Researcher: The target is a PepSY-like, beta-lactamase-inhibitor-like protein from Arcicella, possibly one domain of it: MKSSITILVVLMLCVSCKEESTTTVHKYFDLKTAITHQISVLDKTKPTFSKTVWSENVPETKEVKIEDWSKEFELFLQTDLNKPAYLNSYEVSKSDSSIVYQLKKSENLPVKNIKILLKNNRLTALDATIANQNYLYETDKHVKMTLVDNVVNYYLIEGTQKLVFGDKKAFKVEAKVKK

The starting design is a 75-residue minibinder: MTKEERVAMLFEEMLEEMRAAFRFLKREGKPDKEILEAFIEAFNEFISDLIIEEGILVGRKAPEEFRRFLNELFG

The two are predicted to dock like this:
Amino acid sequence: MKSSITILVVLMLCVSCKEESTTTVHKYFDLKTAITHQISVLDKTKPTFSKTVWSENVPETKEVKIEDWSKEFELFLQTDLNKPAYLNSYEVSKSDSSIVYQLKKSENLPVKNIKILLKNNRLTALDATIANQNYLYETDKHVKMTLVDNVVNYYLIEGTQKLVFGDKKAFKVEAKVKK
Amino acid sequence: MTKEERVAMLFEEMLEEMRAAFRFLKREGKPDKEILEAFIEAFNEFISDLIIEEGILVGRKAPEEFRRFLNELFG
């Protein structure tokens, strides 16, 4: 049992970094490709960002070069809706330059709402709400980014986490590219 | 307080909350497999938040300590 539990824990932790390899559905805007492209660009150009973190409601600002953009943007990657399980789960509202995905009332999936702004069919802004829960914890996350000239110049990640017996803990991160 | 000290404090606080939750969930009759899965999900959310807040240095030591914690509870 102990060896089996240890192996399972290690596999579960490793698997949390993997995505399914099946051919994806192409029903929704391809956020995965757009965000993956930004990760590649930012990992190559290594721009300096002015990053502000609120811990216990006290802001701290530092100018940093992010070491690993795929980890920094992990929550943005979670906004990819092109998965078989999500095929009919979202109401879609479109205008000339925007798309809104709203989780249907009858569905219980992590991504609750996405707003996408487009220019010439390219992502210029993303705003999403992601919520997860089980009987141990609940999380509520809000993520936002904007792009200028097809490169991310701003992002915000904020949220709360609560374990069933713990206090609700909040965090907020906001970052702007430094010229 | 240094970044490393803050991370350690937050991680220990999470583990203490999980220990209390474990005792409660066992009393409620939840199967070990369900408790373990919920704990792994919670840990992954916690680590993701810490990496965003405090940087990538968090990611190497915390999984090893979490693994030991799980073995203590479920072993």

How does it sit?

Modeller: Every structure and outcome here is computed, not measured. Binder helix 1 lies against target Leu163, Phe165 and Lys169. Helix 2 runs from the target's Tyr135 and Leu136 loop across strands carrying Tyr137, Lys141 and Phe171, while helix 3 touches target Asp68 and Lys71. This is our first baseline.

Researcher: What about Ile35 to Phe, Glu45 to Gln and Asp49 to Leu, in binder helix 2?

Modeller: The candidate scores below the baseline. Originally, Ile35 makes a backbone hydrogen bond with target Tyr135, and both acids pair with target Lys141. Neutral replacements cannot keep those salt bridges, but no reliable pose emerges, and no single edit can be blamed.

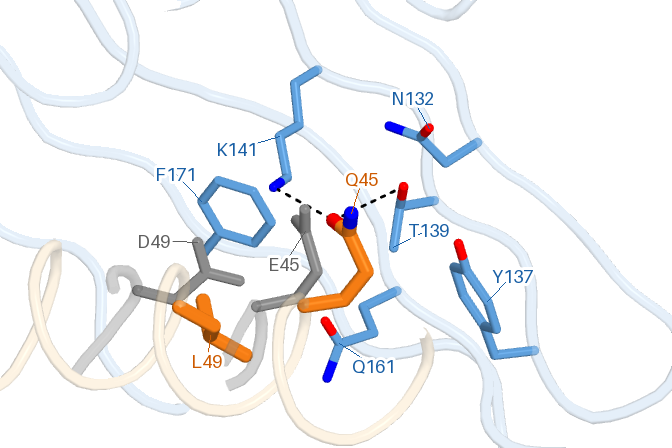
Glu45 to Gln and Asp49 to Leu near target Lys141 and Phe171, with old side chains gray, new ones orange and target residues blue. Here and below, any dashes link polar atoms that lie close in one sampled model; a bond that most other predictions lack is treated as absent in the text.

Researcher: Ile40 to Asp and Ala42 to Val in helix 2, with Arg67 to Lys in helix 3?

Modeller: Predicted affinity holds about level, so the baseline stays. Alanine touches target Tyr137, and the larger valine also reaches Leu136 and Leu163, but contacts with target Tyr135 disappear elsewhere, perhaps cancelling the gain. The other two positions make no lasting contact.

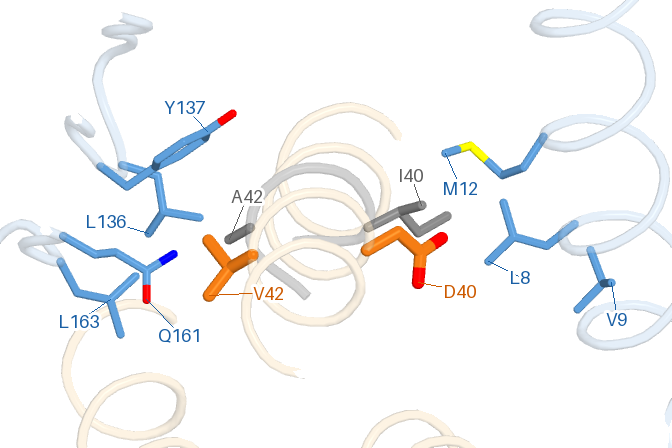
Ala42 to Val and Ile40 to Asp, with target Leu136, Tyr137 and Leu163.

Researcher: Phe46 to Ala, in helix 2?

Modeller: Predicted affinity falls. The ring only grazes target Gln161, which hardly explains why the alanine candidate cannot be placed reliably. Its bulk may support the binder's own packing.

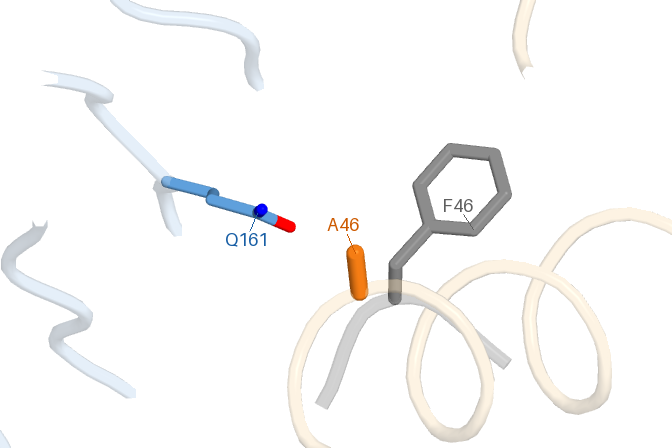
Phe46 to Ala beside target Gln161.

Researcher: Asp49 to Val, one turn along?

Modeller: This scores far above the baseline and replaces it. Aspartate's salt bridge to target Lys141 gives way to valine resting against target Gln161 and Phe171. A nonpolar group probably suits that aromatic neighbour better than a charge does. The earlier leucine came with other edits, so it is no clean comparison.

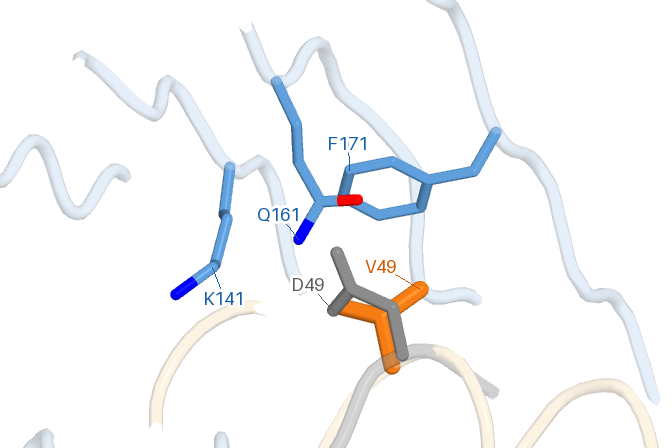
Asp49 to Val among target Lys141, Gln161 and Phe171.

Researcher: Phe24 to Glu, in helix 1?

Modeller: That is predicted to destabilize the complex. Phenylalanine lies against target Phe165, whereas glutamate finds no steady partner and the binder shifts. The paired rings plausibly help hold helix 1 in place.

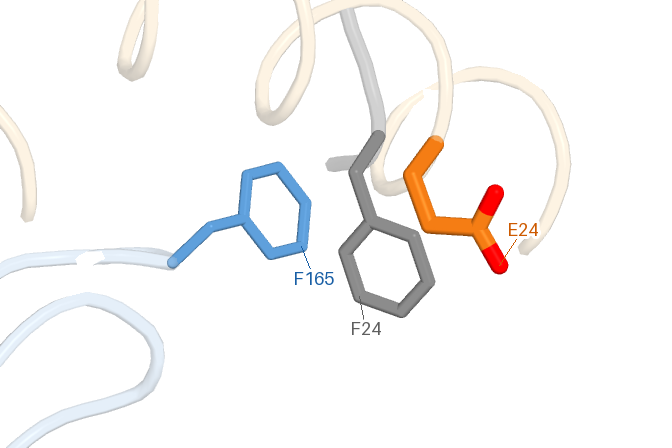
Phe24 to Glu beside target Phe165.

Researcher: Ser48 to Thr, in helix 2?

Modeller: Predicted affinity rises, and Thr48 joins the baseline. Serine scarcely reaches target Glu74, while threonine nestles against both Glu74 and Leu75 on a target helix. Its extra methyl group probably fills a small gap.

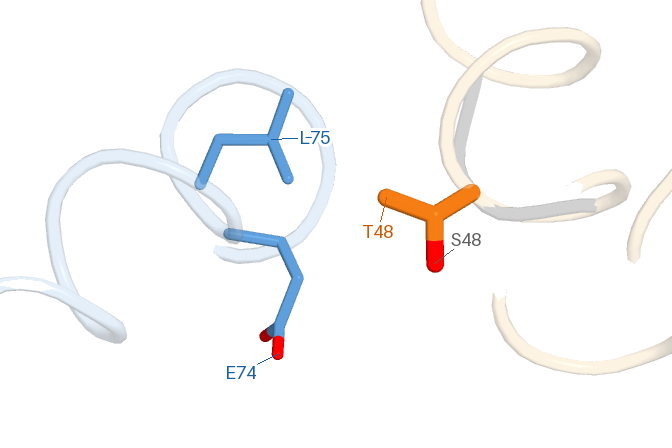
Ser48 to Thr beside target Glu74 and Leu75.

Researcher: And Thr48 to Arg?

Modeller: It scores far below the baseline. Arginine forms a salt bridge with target Glu74 and still touches Leu75, yet the binder loses contacts with target Asn132, Leu163 and Gly166. The long side chain may disturb the wider fit, outweighing an attractive charge pair.

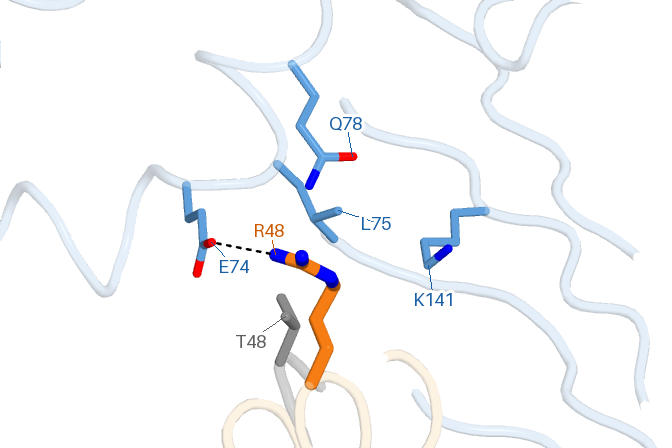
Thr48 to Arg with target Glu74, Leu75 and Gln78.

Researcher: Glu17 to Pro in helix 1, with Glu45 to Tyr and Phe46 to Asn in helix 2?

Modeller: Together they lower predicted affinity. Proline, which tends to disrupt helices, keeps target Gly166 but loses Leu163. Tyrosine substitutes packing for Glu45's hydrogen bonds to target Asn132 and Thr139 and its salt bridge to Lys141. Phe46, by now nestled against target Tyr137, Thr139, Gln161 and Leu163, becomes an asparagine that only hydrogen-bonds to Gln161. Any of these could contribute.

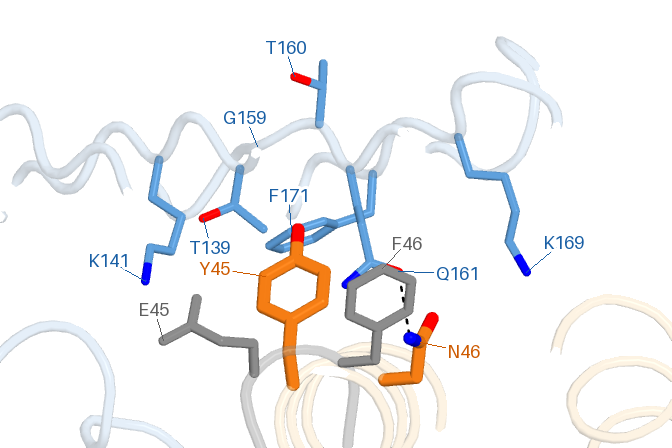
Glu45 to Tyr and Phe46 to Asn near target Thr139, Lys141 and Gln161.

Researcher: Gly59 to Glu, in helix 3?

Modeller: The candidate scores about level and is not kept. Glycine has no steady contact; glutamate pairs with target Lys71 but also approaches target Asp68. Attraction and repulsion may offset each other.

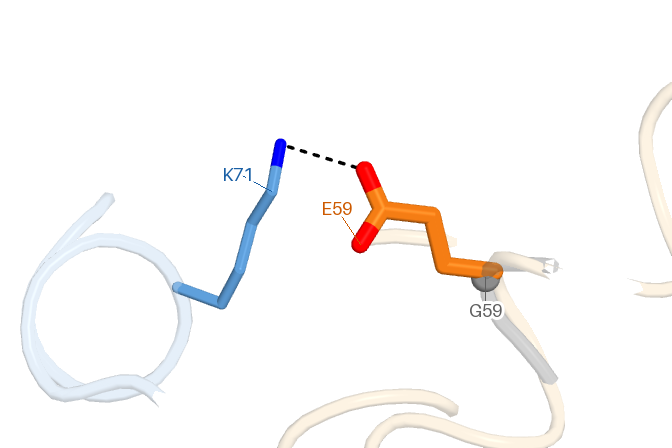
Gly59 to Glu beside target Lys71.

Researcher: Met14 to Leu and Leu25 to Glu in helix 1, plus Phe46 to Trp?

Modeller: Predicted affinity barely moves, leaving the baseline in place. Binder position 14 still only brushes the target, and Glu25 touches target Tyr135 as leucine does. Of Phe46's target partners, tryptophan retains only Leu163. New helix 1 contacts with target Val164 may compensate.

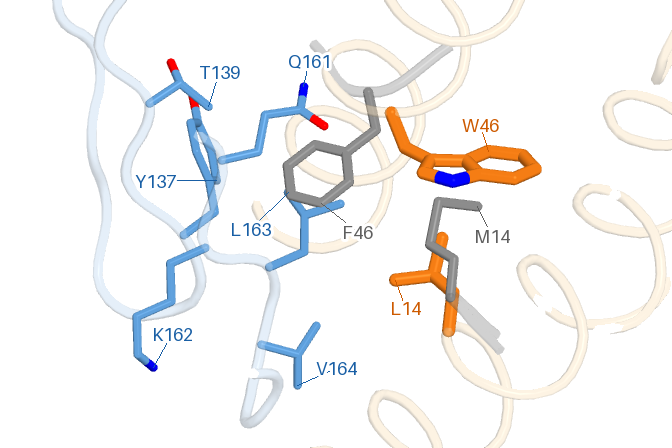
Phe46 to Trp and Met14 to Leu near target Tyr137, Leu163 and Val164.

Researcher: Glu45 to Asp, with Arg67 to Lys and Asn71 to Lys in binder helix 3?

Modeller: These leave predicted stability much the same and are not carried forward. The shorter acid loses target Asn132 but keeps Tyr137, Thr139 and the Lys141 salt bridge, which may be enough. Neither helix 3 position engages the target steadily, before or after.

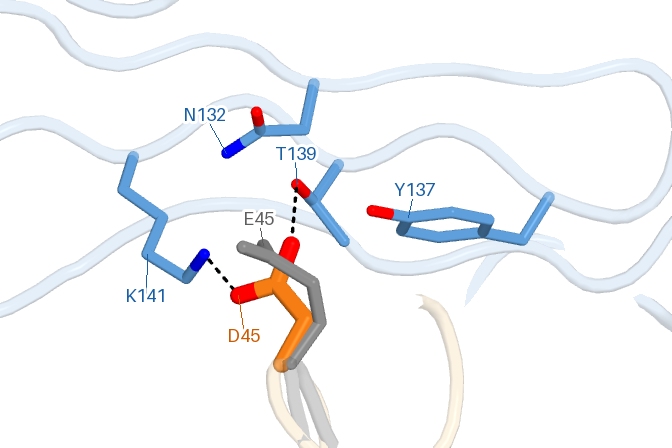
Glu45 to Asp among target Asn132, Tyr137, Thr139 and Lys141.

Researcher: Leu25 to Phe, with Lys33 to Glu and Ala38 to Leu in helix 2?

Modeller: The combination is predicted to stabilize the complex and becomes the baseline. Phe25 keeps target Tyr135 and adds Leu136. Leu38 keeps target Leu136 and exchanges Tyr135 for Asn134, while binder position 33 stays unengaged. Larger nonpolar groups may enclose this loop better, though the credit cannot be divided.

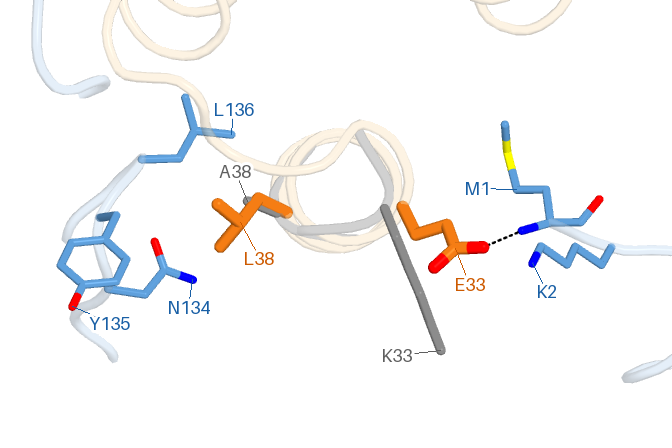
Ala38 to Leu and Lys33 to Glu, with target Asn134, Tyr135 and Leu136.

Researcher: Glu37 to Arg, in helix 2?

Modeller: It roughly ties with the baseline, so Glu37 stays. Neither side chain has a steady target partner, which probably explains why reversing the charge matters so little.

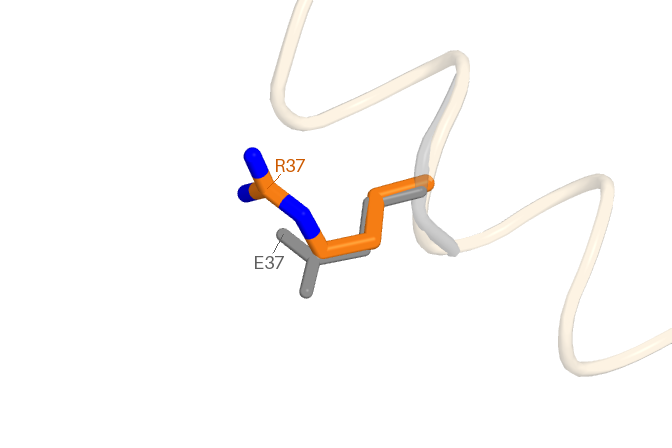
Glu37 to Arg, with no target residue near enough to draw.

Researcher: Phe25 to Tyr, in helix 1?

Modeller: Predicted affinity falls sharply. Phenylalanine sits against target Tyr135 and Leu136, but tyrosine yields no dependable pose. Polarity alone is a doubtful explanation, since glutamate is tolerated here in an earlier combination. Perhaps a hydroxyl on a rigid ring finds no room.

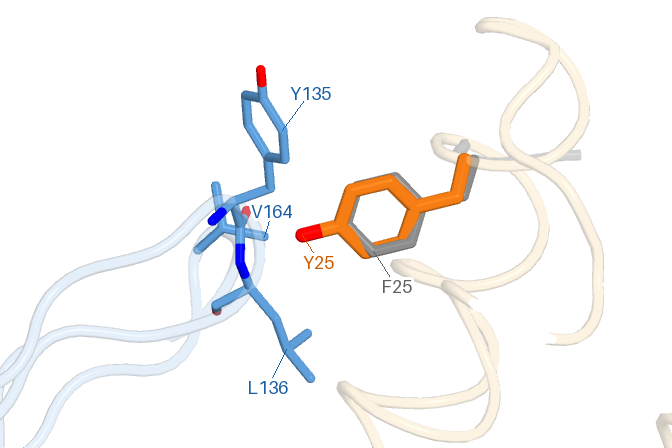
Phe25 to Tyr, laid onto the baseline's pose, near target Tyr135, Leu136 and Val164.

Researcher: Ala20 to Lys, also in helix 1?

Modeller: Predicted affinity is essentially unchanged, and alanine stays. Alanine rests against target Phe165 while lysine merely skims it, suggesting that this contact contributes little.

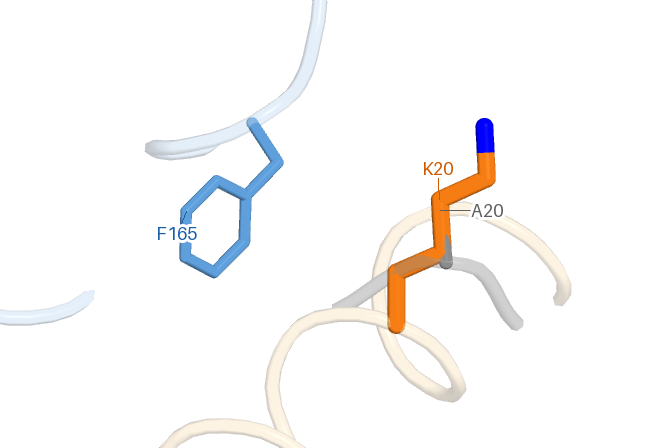
Ala20 to Lys beside target Phe165.

Researcher: Which design comes out best?

Modeller: The one carrying Leu25 to Phe, Lys33 to Glu, Ala38 to Leu, Ser48 to Thr and Asp49 to Val. It scores far above the start, with a confidently predicted interface: MTKEERVAMLFEEMLEEMRAAFRFFKREGKPDEEILELFIEAFNEFITVLIIEEGILVGRKAPEEFRRFLNELFG

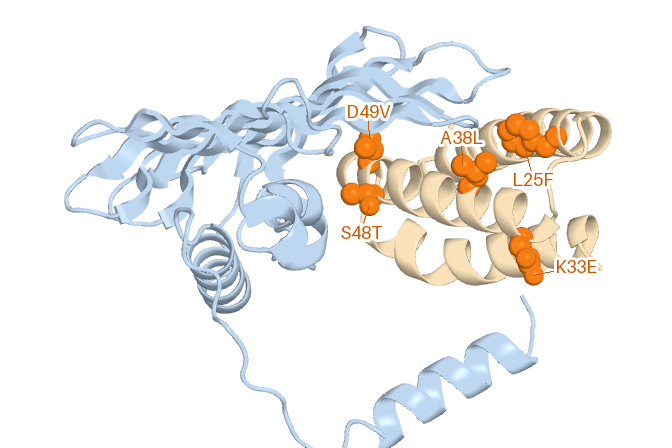
The final complex, with the target pale blue, the binder pale orange and side chains that differ from the start as orange spheres.

Researcher: So what does this target want from a binder?

Modeller: The predictions favor compact side chains at two helix 2 positions: valine at 49 against target Gln161 and Phe171, and threonine at 48 against target Glu74 and Leu75. They favor phenylalanine at binder 24 facing target Phe165, and an aromatic ring at binder 46 near target Leu163. Binder Phe25 and Leu38 around target Leu136 are favored as part of a combination. An acid at binder 45 facing target Lys141 seems worth keeping, though no candidate isolates it.

On the binder, the predictions argue against arginine at 48, tyrosine at 25, glutamate at 24 and alanine at 46. Charge changes away from the interface appear to offer little, and a salt bridge is no guarantee of higher predicted affinity: at both 48 and 49, close packing scores above one.